Side-chain swaps in a minibinder against ribonuclease P protein

The target is the ribonuclease P protein component from an Armatimonadota bacterium.

Target sequence: MLPRKERLTDSEEFGQVFRRGRGVGGPLMLLKALKVRDDRVRVGVSVSRKLGKAVARNRAKRLLREAARRYVGAIRPGYDVVLVAKEGLASASFQEIVGSLGSLLFQARLLCSRRSPAESSSG

Starting binder sequence: PSEEELRRLAERGEVSEEEFERMKRIAKALGFEVYLAKRVKKRGKRRRTIFFIALYKNGVVYVARYIKDEEVEEQ

Modelled complex:
């Protein structure tokens, strides 16, 4: 689950990322990212109606949010990111979803190594 | 197995096939979750396969890719 401050839930802000953001996509999902003025990171999740019925769409939302939790600390500051589950995600394992998301974030140049334990002051 | 090696490889971003396989082994030995993806791009007779790995444990993530370039012959 994403921390509250890293959730993109406002409909207008979500729409801005959709309309103006840069996009990369694959068979499981579309990623849109929009640079914002402050150094926050927020992730919003949407599910295509083509993915399936309510149960399948709710599962897709939950899995995408959990996948995003893996990466949120490594996303470059200053971006709002929207993830749209495509119908292919309905049959994907969690491992495939996490791998696909990471590959898209990397392709979009949104990943950086901010929270490595080796980078802590204790080392 | 050494987490320092995982960190160094991830900082480079692009790794060899041997390094990619070693990252999997080290990560599993150290209890990291291992996530994989593959993307294929084809342009004429050339095929590029991009292998992606993400390693996750307790808020720490390491990522890297291995790129395989091939010339495809269809004769």
């Amino acid at each position: 689950m994403l921390p509250r401050k890293e959730r993109l839930t406002d409909s207008e802000e979500f729409g801005q990322v959709f309309r103006r953001g840069r996009g990369v996509g694959g068979p499981l999902m579309l990623l849109k990212a929009l640079k914002v003025r402050d150094d926050r990171v927020r992730v919003g999740v949407s599910v295509s109606r083509k993915l399936g019925k309510a149960v399948a769409r709710n599962r897709a939302k939950r899995l995408l949010r959990e996948a995003a939790r893996r990466y949120v600390g490594a996303i470059r500051p200053g971006y709002d990111v929207v993830l749209v589950a495509k119908e292919g995600l309905a049959s994907a394992s969690f491992q495939e979803i996490v791998g696909s998301l990471g590959s898209l974030l990397f392709q979009a140049r949104l990943l950086c190594s901010r929270r490595s334990p080796a980078e802590s002051s204790s080392g | 197995p050494s987490e320092e090696e995982l960190r160094r490889l991830a900082e480079r971003g692009e790794v060899s096939e041997e390094e990619f396989e070693r990252m999997k082994r080290i990560a599993k030995a150290l209890g990291f979750e291992v996530y994989l993806a593959k993307r294929v791009k084809k342009r004429g007779k050339r095929r590029r396969t991009i292998f992606f790995i993400a390693l996750y444990k307790n808020g720490v993530v390491y990522v890297a890719r291995y790129i395989k370039d091939e010339e495809v012959e269809e004769q």

All structures and binding outcomes here come from computer prediction, not from measurement.

The first variant is V60S+V61Y+V63Q, on the binder's third strand. Val60 rests against target Pro117, Val61 against Tyr71, and Val63 against Phe106 and Leu111. Predicted affinity falls sharply, and the binder cannot be placed reliably. Larger or more polar side chains probably suit these greasy contacts less well than valine. The starting design remains the reference, the best design so far.

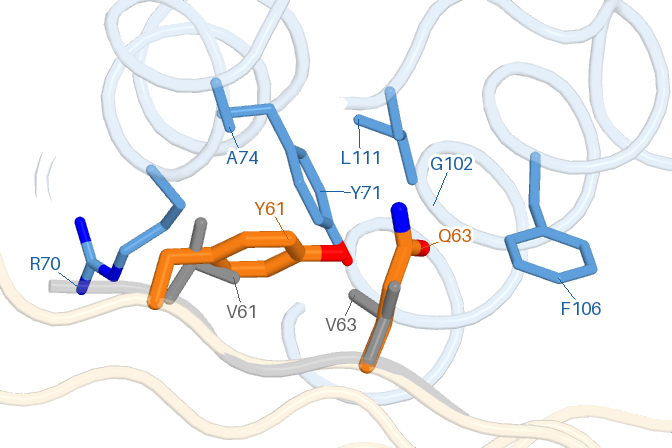
V61Y and V63Q overlaid on the earlier pose near target Tyr71, Phe106 and Leu111, with old side chains gray, new ones orange and target residues blue. Here and below, any dashes link polar atoms that lie close in one sampled model; the text counts only contacts that most of the models share.

V34L+Y56Q+Y62H changes a residue on each strand. Tyr56 lies against target Arg70, while Val34 and Tyr62 only graze target Gln95 and Ser116. The calculation strongly disfavors the variant and finds no dependable pose. Losing the ring beside Arg70 is a plausible cause, though the other swaps could disturb the sheet.

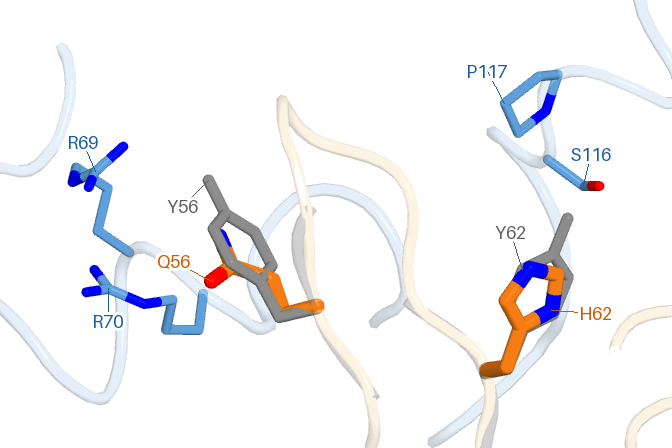
Y56Q and Y62H overlaid on the earlier pose, with target Arg69, Arg70, Ser116 and Pro117.

In E3V+Y35I+R39S, Glu3 has no steady partner on the target. On the first strand, Tyr35 covers target Gln95 and Val98, and Arg39 hydrogen-bonds to target Gln107. The set is predicted to impair binding severely, leaving the complex uncertain. Isoleucine lacks tyrosine's broad face and serine lacks arginine's reach, so either may contribute.

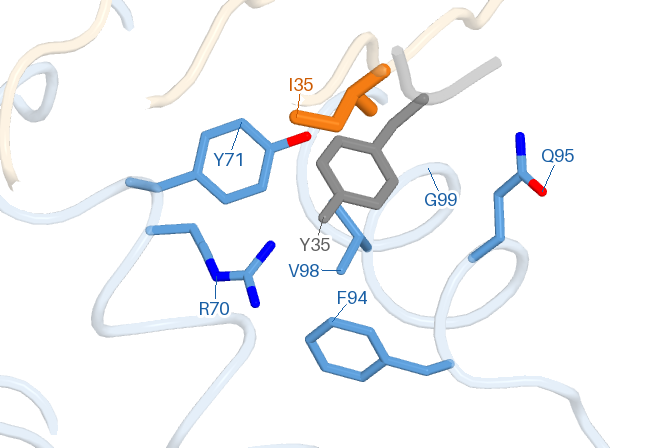
Y35I with target Gln95, Val98 and their neighbors.

E17K+F52Y+R65P alters the second helix and two strands. Glu17 makes no lasting target contact, Phe52 sits on target Gly102, Ser103 and Phe106, and Arg65 also meets Phe106. Predicted affinity rises greatly, and this variant becomes the reference. The pose shifts, and binder Val60 leaves target Pro117. Tyr52 now lies against target Ser103, Phe106 and Gln107 and hydrogen-bonds to Gln107. Pro65 keeps the Phe106 contact, and Lys17 stays clear of the target. A ring that also offers a hydroxyl may suit this partly polar patch, but no swap can be credited alone.

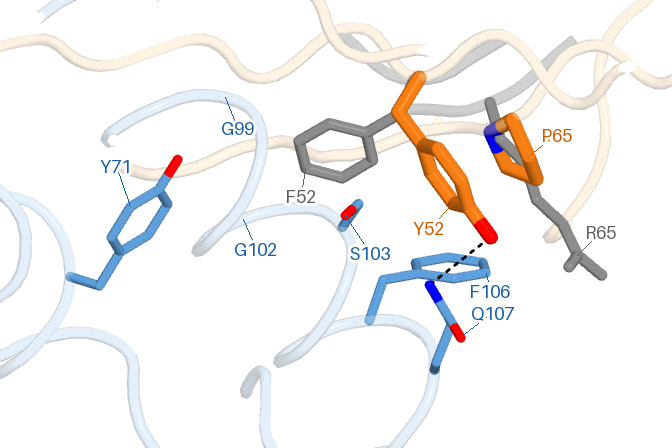
F52Y and R65P with target Ser103, Phe106 and Gln107.

E3L+Y52R+N58G replaces that tyrosine on target Ser103, Phe106 and Gln107, along with Glu3 and the loop residue Asn58, neither of which steadily touches the target. It is predicted to be highly damaging, and no credible pose emerges. Arginine can donate hydrogen bonds, but probably substitutes poorly for an aromatic ring beside Phe106.

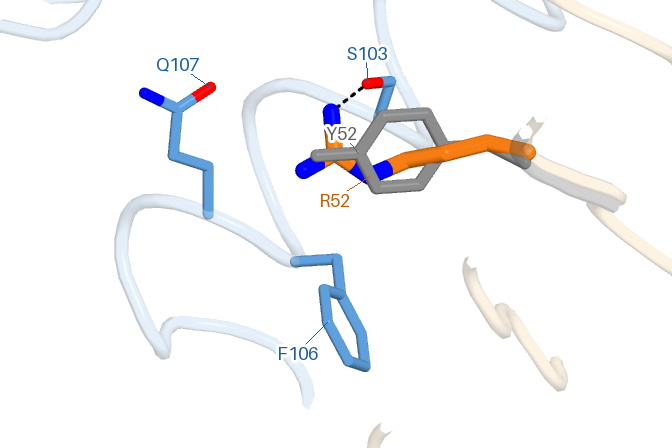
Y52R with target Ser103, Phe106 and Gln107.

E11P is a single swap in the first helix, where Glu11 brushes target Ser113. Predicted affinity falls steeply, and the binder's placement becomes unreliable. So faint a contact hardly explains this. More likely, proline disrupts the helix, since it has no backbone NH to donate.

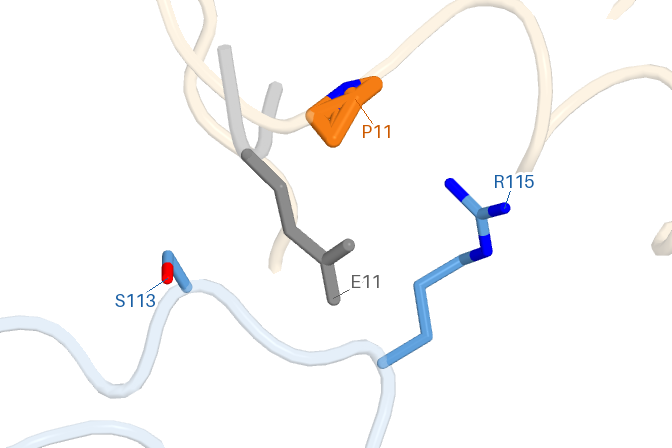
E11P with target Ser113 and Arg115.

A37L+Y52F+V63I involves Ala37, which faces target Gly99, Tyr52 with its hydrogen bond to target Gln107, and Val63 on target Phe106 and Leu111. The variant is predicted to weaken binding greatly, with no trustworthy pose. Phenylalanine gives up the hydroxyl, but the starting design docked with Phe52, so crowding by leucine or isoleucine is also suspect.

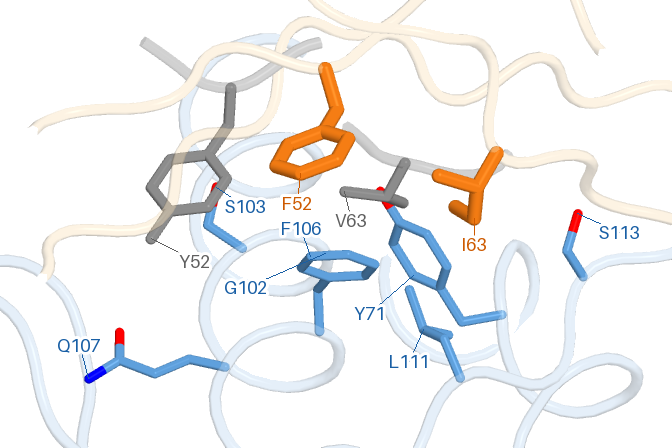
V63I and Y52F with target Phe106, Gln107 and Leu111.

R39M changes only the arginine that hydrogen-bonds to target Gln107. The calculation disfavors it by a wide margin. Met39 still reaches Gln107 but forms no hydrogen bond. Length alone seems insufficient here, and arginine's charged, polar tip probably matters.

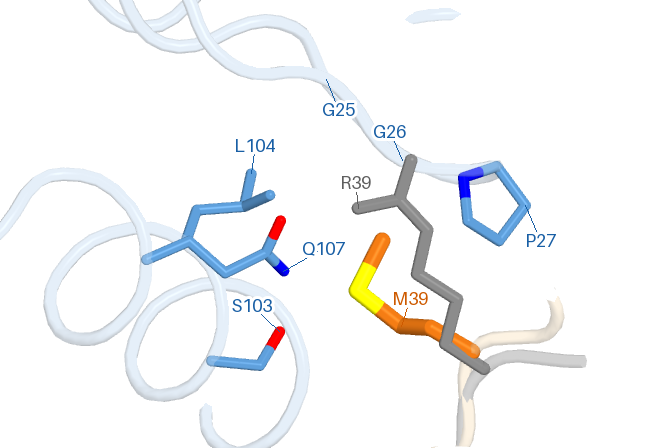
R39M with target Gly25, Leu104 and Gln107.

Y52L isolates the residue lying on target Ser103, Phe106 and Gln107. It is predicted to impair binding substantially. Leu52 touches target Gly102 and Phe106 but loses Ser103 and Gln107, and binder Val63 also parts from Phe106. Hydrophobicity is apparently not enough, as leucine supplies neither a flat ring nor a hydroxyl.

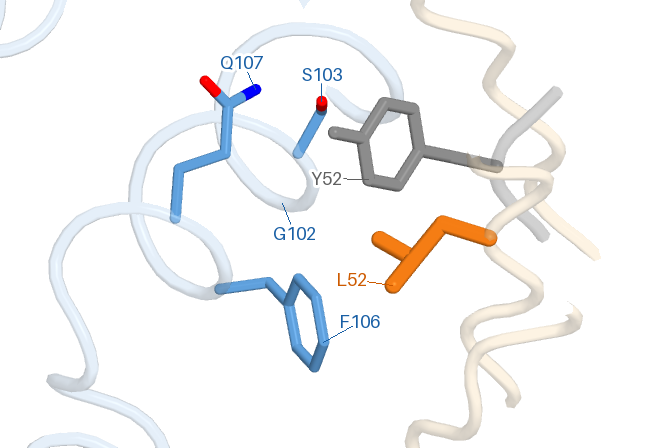
Y52L with target Gly102, Ser103, Phe106 and Gln107.

A37R+A54F+V63I enlarges Ala37, opposite target Gly99, Ala54, against target Tyr71, and Val63, on target Phe106 and Leu111. Predicted affinity falls a long way, and no convincing complex forms. The alanines probably mark places where the sheet lies too close to the target's helices to admit large side chains.

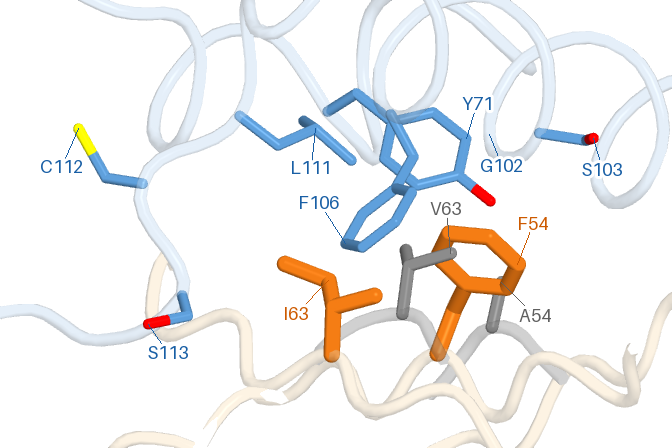
V63I and A54F with target Tyr71, Phe106 and Leu111.

K28E reverses a charge in the binder's second helix, where Lys28 has no steady target contact. The swap is predicted to improve binding and is carried into the new reference. Glu28 has no steady contact either, so direct interactions do not explain the gain. Added negative charge may suit this arginine-rich target, or may stabilize the binder.

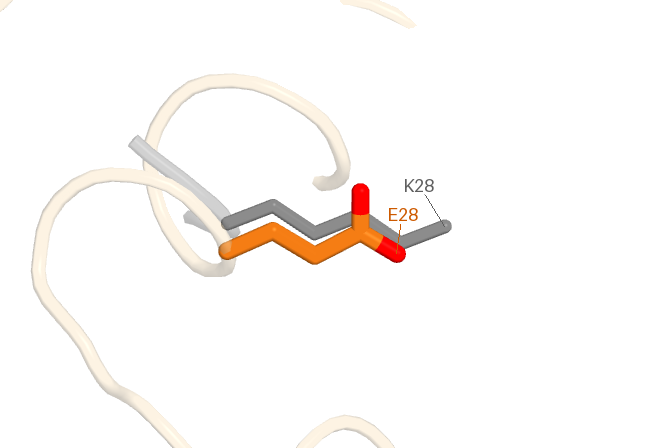
K28E, with no target residue close enough to be drawn.

Y35F removes only the hydroxyl from the ring covering target Gln95 and Val98. This is predicted to be very damaging, and the pose is no longer dependable. The hydroxyl seems important, although the reference shows no steady hydrogen bond that would explain why.

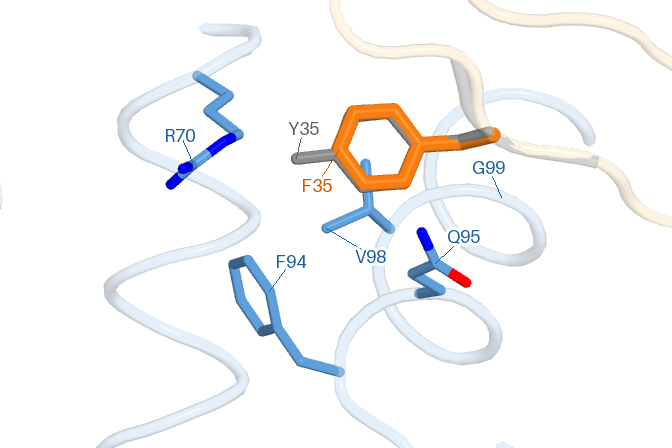
Y35F with target Arg70, Gln95 and Val98.

E11V+E33D+K41E shortens Glu33, which forms a salt bridge with target Arg70. Glu11 now skims target Arg114 and Arg115, and Lys41 has no lasting target partner. Predicted affinity falls markedly. Yet Asp33 keeps the bridge, binder Tyr35 gains a hydrogen bond to Arg70, and binder Arg39 settles against target Gln107. Val11 grazes target Ser113, and Glu41 stays free. These contacts do not account for the loss, though valine may cost helix stability or attraction to the arginines.

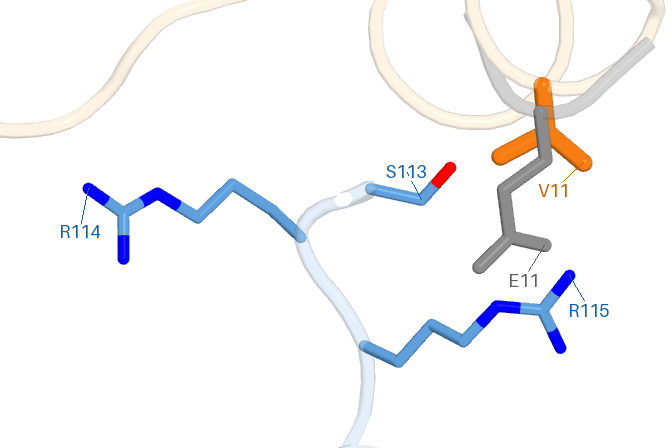
E11V with target Ser113, Arg114 and Arg115.

Y52D puts a short acid in place of the ring on target Ser103, Phe106 and Gln107. The calculation heavily disfavors it and cannot settle on a pose. Aspartate probably covers too little surface and brings charge against Phe106. Whatever helps at position 28, an acid is not favored here.

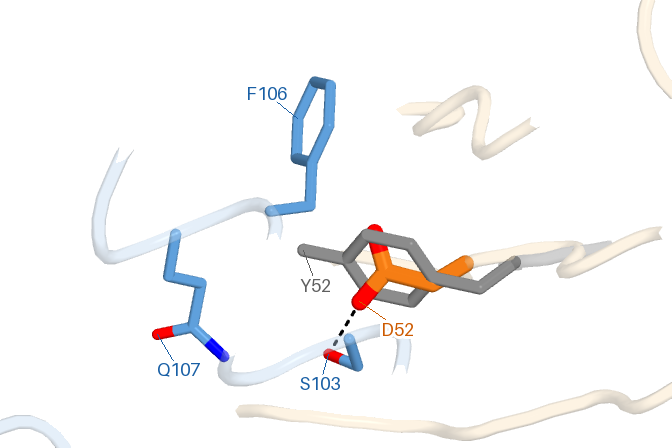
Y52D with target Ser103, Phe106 and Gln107.

In R39Y+A54L+Y56S, Ala54 meets target Tyr71 and Tyr56 meets target Arg70. Arg39, in the present reference, only lightly touches target Gly25, Leu104 and Gln107. The combination is predicted to weaken binding severely, and its placement is uncertain. Crowding at 54, the lost ring at 56 and the lost charge at 39 are all candidates.

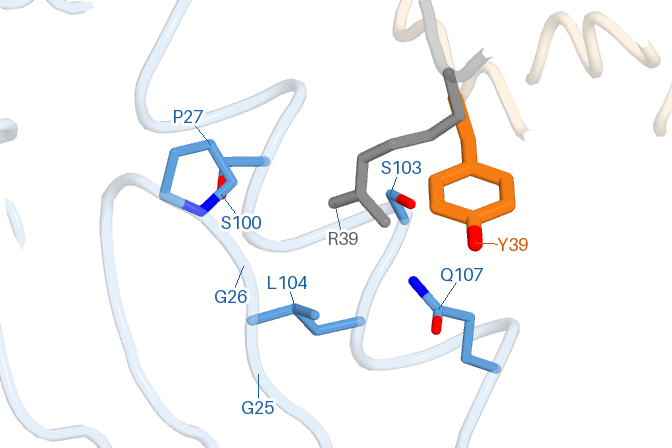
R39Y with target Gly25, Leu104 and Gln107.

R39E+F51Y+L55V changes the same lightly engaged arginine, plus Phe51 and Leu55, second-strand residues without steady target contacts. Predicted affinity falls considerably. Glu39 does hydrogen-bond to target Gln107, Tyr51 and Val55 remain off the interface, and binder Val61 loses a contact with target Ala74. That hydrogen bond is thus no guarantee of a gain. The reversed charge or altered packing within the binder may outweigh it.

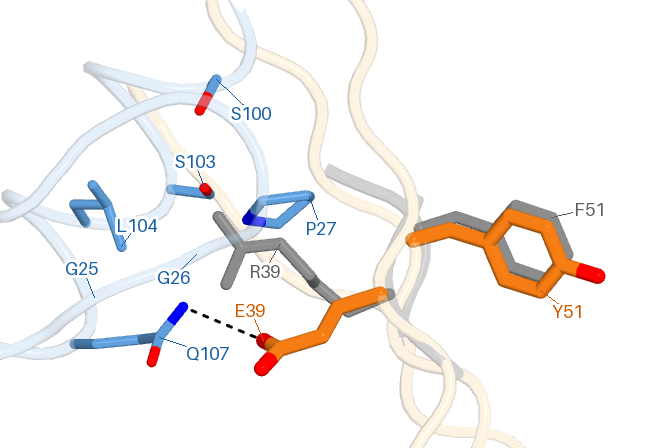
R39E and F51Y with target Gly25, Leu104 and Gln107.

E11I+Y35L+P65W replaces Glu11 at the fringe of target Arg114 and Arg115, Tyr35 on target Gln95 and Val98, and Pro65 on target Phe106. It is predicted to impair binding greatly, with no reliable pose. Since even phenylalanine is disfavored at 35, leucine is a likely contributor, though the other swaps may add to the damage.

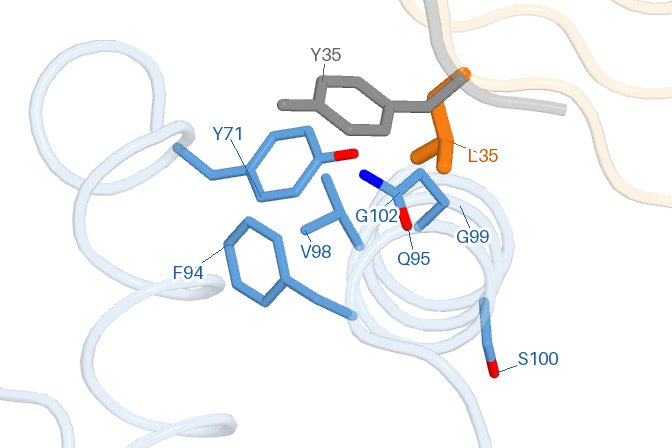
Y35L overlaid on the earlier pose, with target Phe94, Gln95 and Val98.

The best design overall carries E17K+K28E+F52Y+R65P. Its predicted binding is far stronger than that of the start, and its interface is modelled with confidence.

Final binder sequence: PSEEELRRLAERGEVSKEEFERMKRIAEALGFEVYLAKRVKKRGKRRRTIFYIALYKNGVVYVAPYIKDEEVEEQ

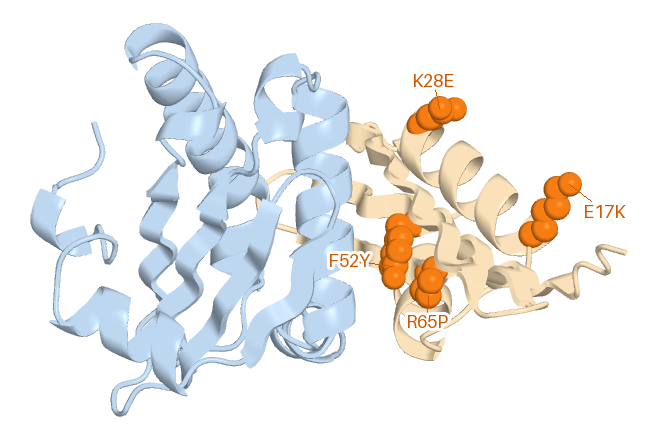
The whole final complex, with the target pale blue, the binder pale orange and side chains that differ from the start as orange spheres.

For this target, the predictions favor a sheet laid closely against its helices. Single swaps most clearly support binder Tyr52, on target Ser103 and Phe106 and hydrogen-bonded to Gln107, and binder Tyr35, on target Gln95 and Val98. Arginine is preferred at binder position 39 despite its light final contacts, and glutamate over lysine at 28, away from the interface.

The other preferences are less certain, because they rest on combined swaps. Binder Glu33 and Tyr56 offer an acid and a ring to target Arg70. Small Ala37 and Ala54 fit against target Gly99 and Tyr71. Compact, nonpolar side chains complete the surface, with binder Val61 on target Tyr71 and Ala74, Val63 on Phe106 and Leu111, and Pro65 on Phe106. The predictions argue against replacing the interface tyrosines, enlarging the alanines, adding bulk or polarity at those valines, and putting proline at position 11 in the first helix.